The target is the bacterial small ribosomal subunit protein uS17.

Target sequence: MSSPDREISRSRPVEEQVKTTGNREFVGVVTSDKMSKTIVVQVSTKKLHPLYKKYVARSKKYKAHDEKNDAHIGDTVRIQECRPVSKDKCWRLIEIVARAK

Starting antibody Fv, with each chain numbered sequentially: VH: QVQLQESGPGLVKPSQTLSLTCTVSGYSITSIANWNWIRQHPGKGLEWIGYISSSGSTNYNPSLKSRVTISRDTSKNQFSLKLSSVTAADTAVYYCARKEAPEMYWGQGTLVTVSS VL: DVVMTQSPLSLPVTLGQPASISCRSSQSLVNGNGYAFLEWFQQRPGQSPRLLIYGGSNRASGVPDRFSGSGSGTDFTLKISRVEAEDVGVYYCYQTFTSPRTFGQGTKLEIK

Predicted structure:
Amino acid sequence: MSSPDREISRSRPVEEQVKTTGNREFVGVVTSDKMSKTIVVQVSTKKLHPLYKKYVARSKKYKAHDEKNDAHIGDTVRIQECRPVSKDKCWRLIEIVARAK
Amino acid sequence: QVQLQESGPGLVKPSQTLSLTCTVSGYSITSIANWNWIRQHPGKGLEWIGYISSSGSTNYNPSLKSRVTISRDTSKNQFSLKLSSVTAADTAVYYCARKEAPEMYWGQGTLVTVSS
Amino acid sequence: DVVMTQSPLSLPVTLGQPASISCRSSQSLVNGNGYAFLEWFQQRPGQSPRLLIYGGSNRASGVPDRFSGSGSGTDFTLKISRVEAEDVGVYYCYQTFTSPRTFGQGTKLEIK
């Protein structure tokens, strides 16, 4: 009970150490490009509600690093989880999937 | 206009490492884009190998992950593929390709034959 | 891996007639934002592939308007309203929804 390594040292079930050089990726729409080297990306998903058996729309906004200010409002982009550069920014722009019309 | 040109040996012996370089002209490889390697084996069609992003992050096909490395040399504006421990099944035309939304620009392709 | 299944694999067409190619994915390619991560490529004989359609239905730059894409979820269609001789080649669907990126088997379009 007092040994701290008994639960941590086994395999690695809760750590995502086996990610393939890339971390989690999301695709979303840029909703803000006002800050230098930073975009806000809205990622929308649908989740099946376990009780009602209906899909419910959910969305979250993520701040992502855009080193060259390449993405603009309305662009569809792919962002990837990275080590935090700041408290609010642990994502980075890796692909512009489609430009706004 | 972006141009991509594959280069490297056309013949590689089994168990050796296949090494290819894509030279990019017309755009910097640090511009926002994904820099892909894709191969085409006769009878199997197209297979995505992986990419390196403009930030240097890589993403590999899990079926090849233990054998593949994609890297870049920004001073030469090049990105490269190394595929280790090759067998005859790795014989294919290898393409490099730039994915920049919405467009995808392909090199002309280079045949790599794995044979004794 | 997302499996992309094309039908038909061989498509002989009379000049000037329509052609239709189906692509089915083993899981939805549409995210909560409504974007379809489905692209169509054309590979003419002896050439590298070229992008025709992105986002399921948007024509890439320089692609004639006789090419159109439709569908959603797991079922997508490429249509050519009037086939021309230059349309001979192999057509591939391609998904970018998740890793690995995967292609369909290809559909060979021929003039009969």

All structures here are computed, and each change in binding reflects a model's assessment of the variant's interface, not a measurement.

Heavy-chain P102A appears beneficial to predicted binding. In CDR-H3, proline and alanine both only graze target V97, so the gain probably arises indirectly, perhaps from a less constrained loop. The pose shifts and heavy-chain E100 forms a salt bridge with target R99, while heavy-chain N59 loses its hydrogen bond to target E25 and heavy-chain A101 stops packing on target V97. This variant becomes the reference, the design on which further swaps are made and against which they are judged.

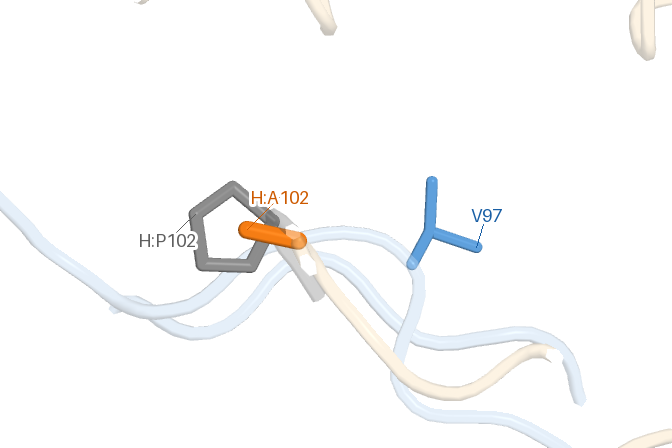
Heavy-chain P102A near target V97, with the old side chain in gray, the new one in orange and target residues in blue. In every panel, a dashed line is a polar contact in that particular model; a bond that most other predictions lack is treated as absent in the text.

For heavy-chain E100L, the predicted verdict is a gain. This CDR-H3 position gives up its new salt bridge with target R99 and packs on target I96 instead, suggesting that nonpolar contact with the strand is worth more than a charge pair with the loop. As the pose adjusts, heavy-chain S57 gains a hydrogen bond to target R92, heavy-chain I32 loses its packing on target I94 and E95, and heavy-chain N34 loses a hydrogen bond to E95. The swap is carried forward.

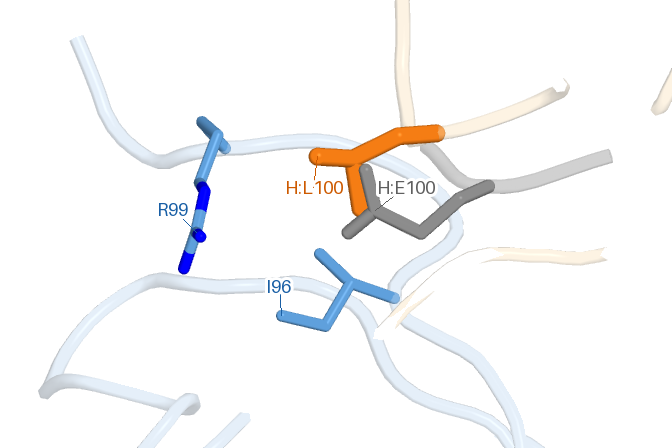
Heavy-chain E100L with target I96 and R99.

Heavy-chain A102Y ranks as a loser for modelled binding. Where alanine merely brushes target V97, tyrosine packs on target R99, and heavy-chain N34 recovers its hydrogen bond to target E95. These added contacts do not explain the loss. Since alanine outperforms both proline and tyrosine, the position may suit a small residue that leaves the backbone free, and the reference keeps it.

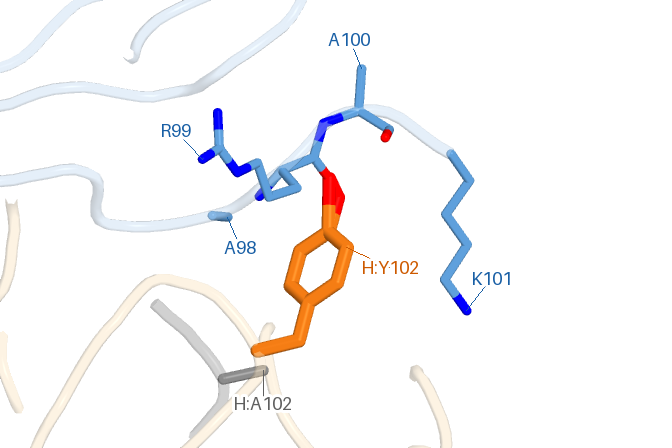
Heavy-chain A102Y beside target residues A98 to K101.

Against the reference, heavy-chain I32Y is expected to lose heavily on binding. The CDR-H1 isoleucine packs on target D70, L93 and I96, whereas the tyrosine variant yields no reliable pose from which to read contacts. A plausible inference is that this largely aliphatic site fits a branched side chain and cannot accommodate a long aromatic one. Isoleucine stays.

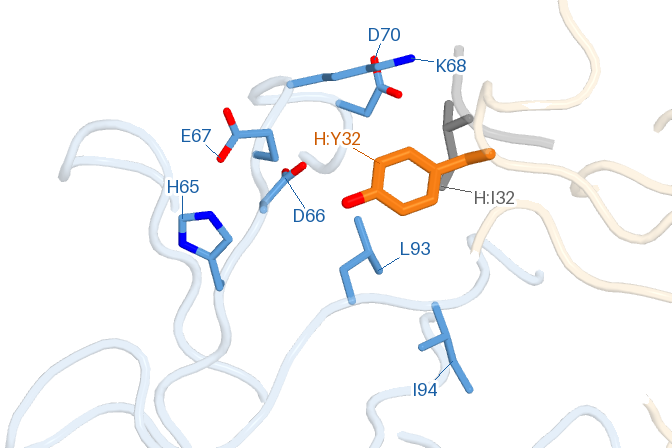
Heavy-chain I32Y among target residues including K68, D70, L93 and I94.

Applied to this binder, light-chain P100I is predicted to be beneficial. Neither residue makes a steady target contact from this CDR-L3 position. The pose shifts, however, and two hydrogen bonds form: light-chain S99 to target E25, and heavy-chain N34 to target E95. Replacing proline may let the loop settle differently against the target, although the bonds themselves need not be the cause of the gain. This variant becomes the reference.

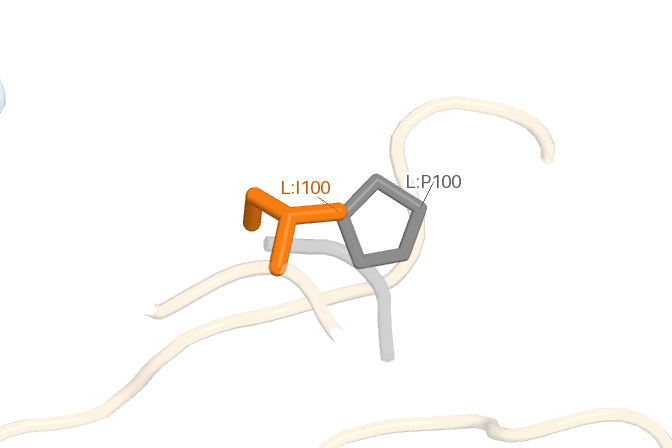
Heavy-chain and target contacts aside, light-chain P100I is shown with no target residue close enough to be drawn.

Light-chain F37L appears inconsequential for predicted binding. The CDR-L1 phenylalanine packs on target V27 and V97, and leucine retains only V97. A smaller hydrophobic side chain seems sufficient on this patch, but it offers no advantage and is not adopted.

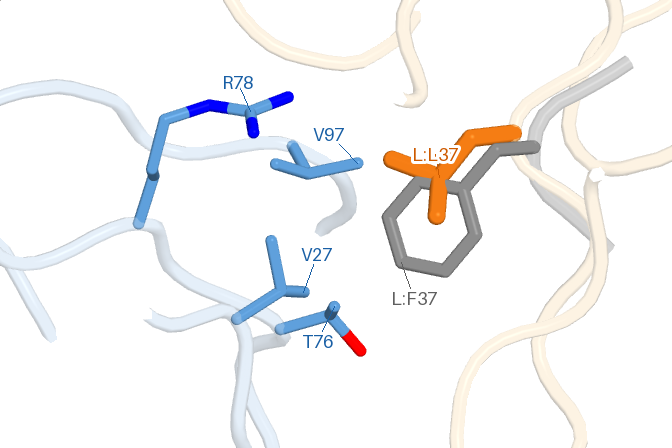
Light-chain F37L with target V27, T76, R78 and V97.

For light-chain S99P, the computed verdict is neutral. Proline lacks the hydroxyl with which this CDR-L3 serine hydrogen-bonds to target E25, and it sits only at the fringe of target E25 and R78. The bond therefore looks dispensable, which also cautions against crediting it for the gain from light-chain P100I. The reference retains serine.

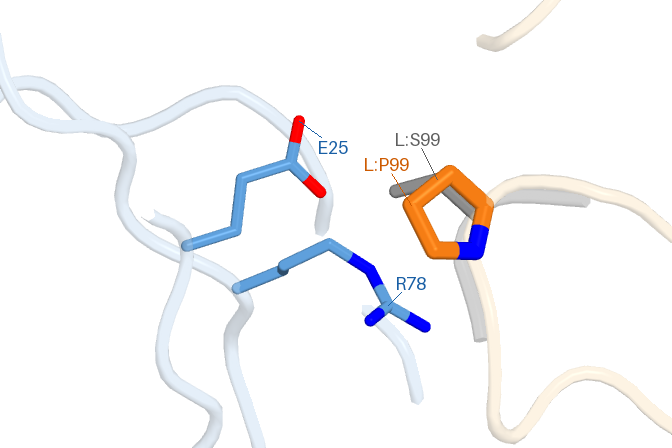
Light-chain S99P with target E25 and R78.

Light-chain Y35R comes out a loser for modelled binding. The CDR-L1 tyrosine lies against target V97 and A98. In a shifted pose, arginine leaves both and instead packs on and hydrogen-bonds to target T76. The new polar contact apparently cannot make up for removing an aromatic ring from two nonpolar residues, so tyrosine is kept.

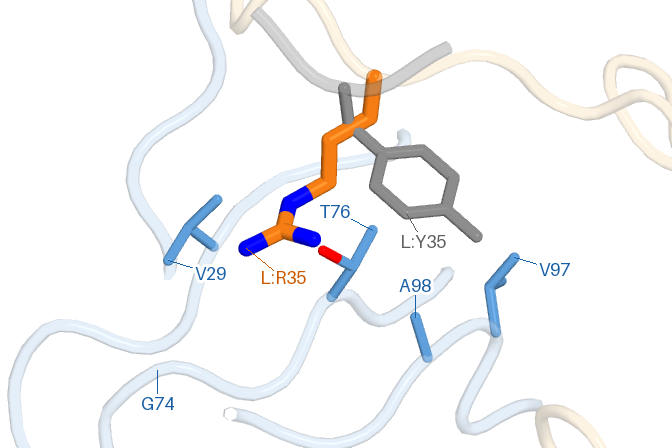
Light-chain Y35R with target residues including T76, V97 and A98.

Against the reference, heavy-chain N34L is expected to win on binding. The CDR-H1 asparagine both packs on and hydrogen-bonds to target E95, while leucine keeps the packing alone. The pose shifts, and light-chain F37 gains contact with target T76. Although glutamate is charged at its tip, its methylene groups offer a nonpolar surface, and covering this may matter more than the hydrogen bond. Leucine joins the reference.

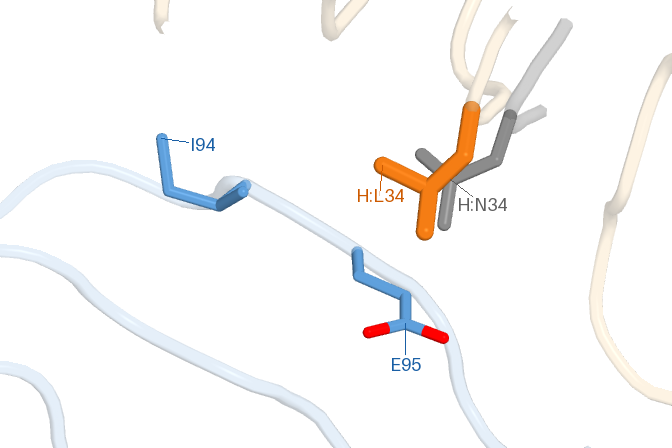
Heavy-chain N34L with target I94 and E95.

Light-chain N33G is predicted to be neutral for binding the target. In CDR-L1, asparagine packs on target V29 and hydrogen-bonds to target S44, whereas glycine is left with a marginal contact to S44. Losing the whole side chain makes little difference, which suggests that these contacts contribute little. The swap is not carried forward.

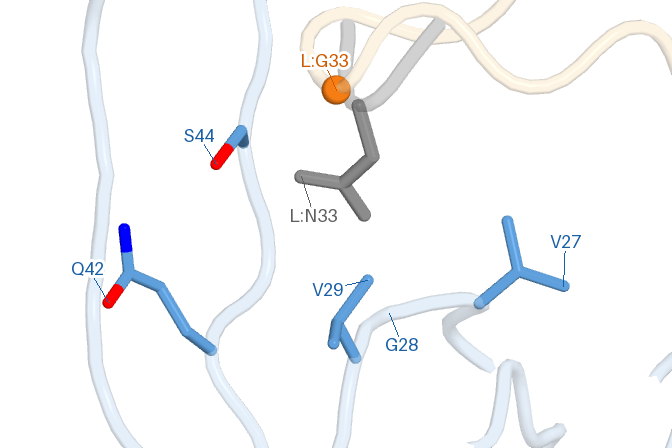
Light-chain N33G with target residues including V29 and S44.

Heavy-chain I32P appears strongly detrimental to predicted binding. The pose shifts, and proline keeps the contact with target D70 but loses those with target L93 and I96. Its ring has less reach than isoleucine and may also distort CDR-H1. Together with the tyrosine result, this implies that the site needs a particular shape as well as hydrophobicity. The reference is unchanged.

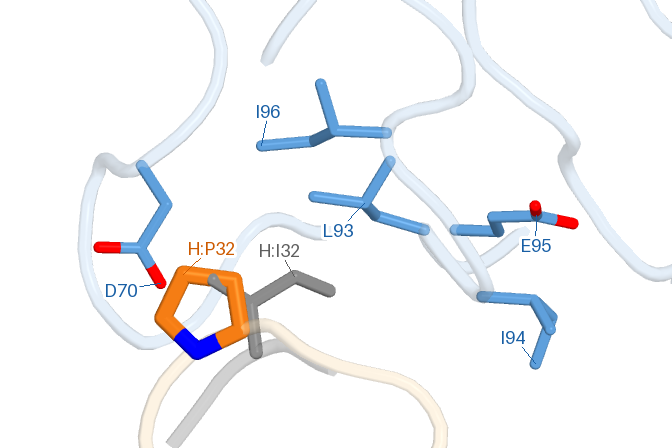
Heavy-chain I32P with target D70 and residues L93 to I96.

For heavy-chain S55G, the modelled verdict is neutral. The CDR-H2 serine rests against target R92, which glycine scarcely reaches, and a hydrogen bond involving the backbone appears between heavy-chain T30 and target K68. Either both changes are minor or they offset each other. Serine remains.

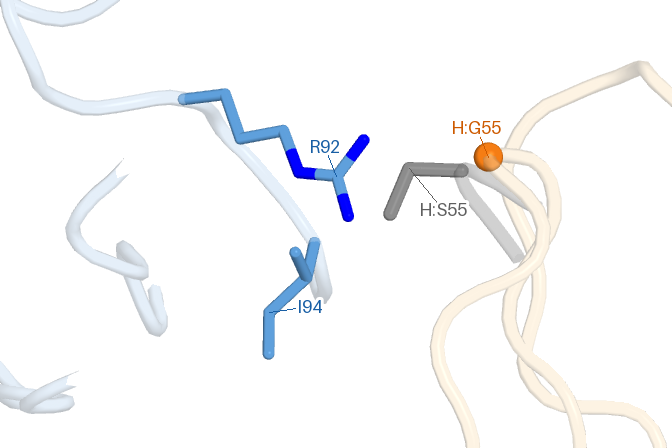
Heavy-chain S55G with target R92 and I94.

Light-chain N31A ranks as neutral for computed binding. Both side chains only skim target V27 from CDR-L1, so there is little direct contact to lose. Light-chain N33 switches its hydrogen bond from target S44 to T76, and the backbone hydrogen bond between heavy-chain T30 and target K68 appears here too. The swap is not adopted.

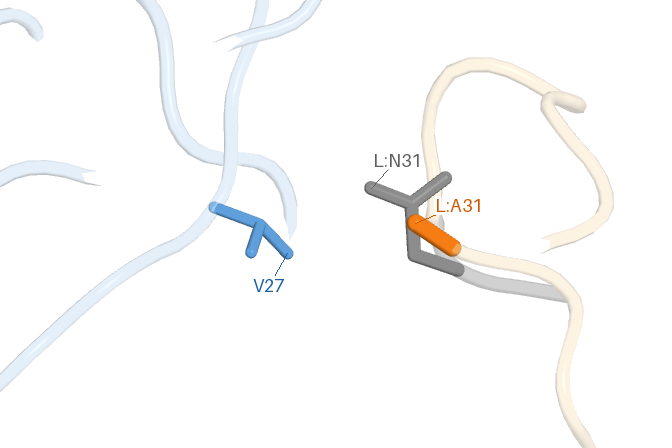
Light-chain N31A with target V27.

Against the reference, heavy-chain S31T is expected to tie on binding. Serine and threonine alike make only glancing contact with target K68, so the added methyl group in CDR-H1 finds little to pack on. Heavy-chain T30 again gains its backbone hydrogen bond to K68, a bond that accompanies several neutral swaps and so seems to carry little weight. The reference keeps serine.

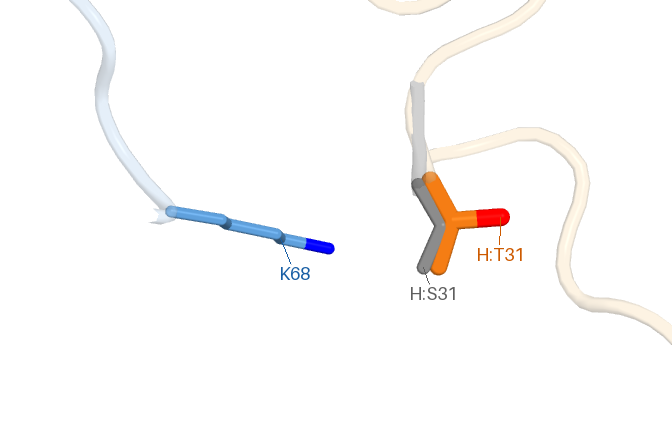
Heavy-chain S31T with target K68.

Applied to this binder, heavy-chain L34K is predicted to be strongly detrimental. Lysine packs on target E95, as leucine does, and adds a hydrogen bond to the backbone of target I94, but it forms no salt bridge with the glutamate. One possible explanation is the cost of shielding a charge from water without pairing it. That would fit the order at this position, with nonpolar leucine ahead of both asparagine and lysine. Leucine is retained.

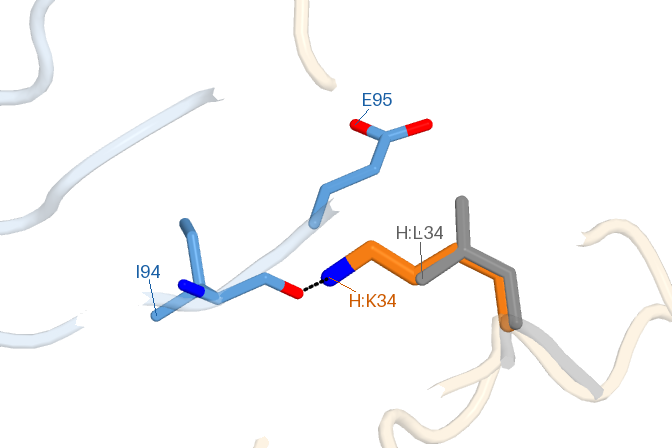
Heavy-chain L34K with target I94 and E95, with the old binder laid onto the new pose.

The best design overall combines heavy-chain N34L+E100L+P102A with light-chain P100I. Its predicted binding is far better than that of the starting design, and its interface is modelled with confidence.

Final sequence: VH: QVQLQESGPGLVKPSQTLSLTCTVSGYSITSIALWNWIRQHPGKGLEWIGYISSSGSTNYNPSLKSRVTISRDTSKNQFSLKLSSVTAADTAVYYCARKLAAEMYWGQGTLVTVSS VL: DVVMTQSPLSLPVTLGQPASISCRSSQSLVNGNGYAFLEWFQQRPGQSPRLLIYGGSNRASGVPDRFSGSGSGTDFTLKISRVEAEDVGVYYCYQTFTSIRTFGQGTKLEIK

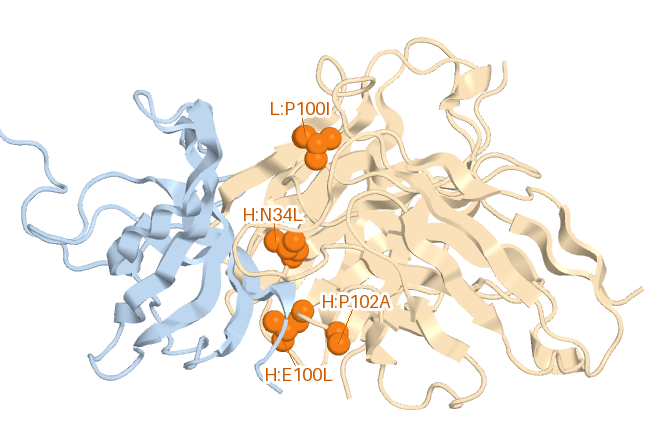
The final complex, with the target in pale blue, the binder in pale orange and side chains that differ from the start as orange spheres.

For this target, the predictions favor nonpolar coverage of the strand running from L93 to A98. On the heavy chain, that means isoleucine at 32 against target D70, L93 and I96, leucine at 34 against target E95, and leucine at 100 against target I96, beside a backbone-to-backbone hydrogen bond from heavy-chain A101 to I96. On the light chain, they favor tyrosine at 35 over target V97 and A98, and a hydrophobic residue, phenylalanine or leucine, at 37 against V97. Alanine at heavy-chain 102 and isoleucine at light-chain 100 both do better than proline, apparently through indirect effects on the pose.

Light-chain 31, 33 and 99 and heavy-chain 31 and 55 tolerate the swaps tried, so their contacts seem secondary. The final model also has hydrogen bonds to target K68, R78, Q80 and K101 and a salt bridge from light-chain R101 to target E95, but no swap tests these directly. The predictions argue against tyrosine or proline at heavy-chain 32, a bulky ring at heavy-chain 102, and positive charge at heavy-chain 34 or light-chain 35. Wherever a swap here trades nonpolar contact with the strand against a hydrogen bond or salt bridge, the modelled advantage lies with the nonpolar side chain.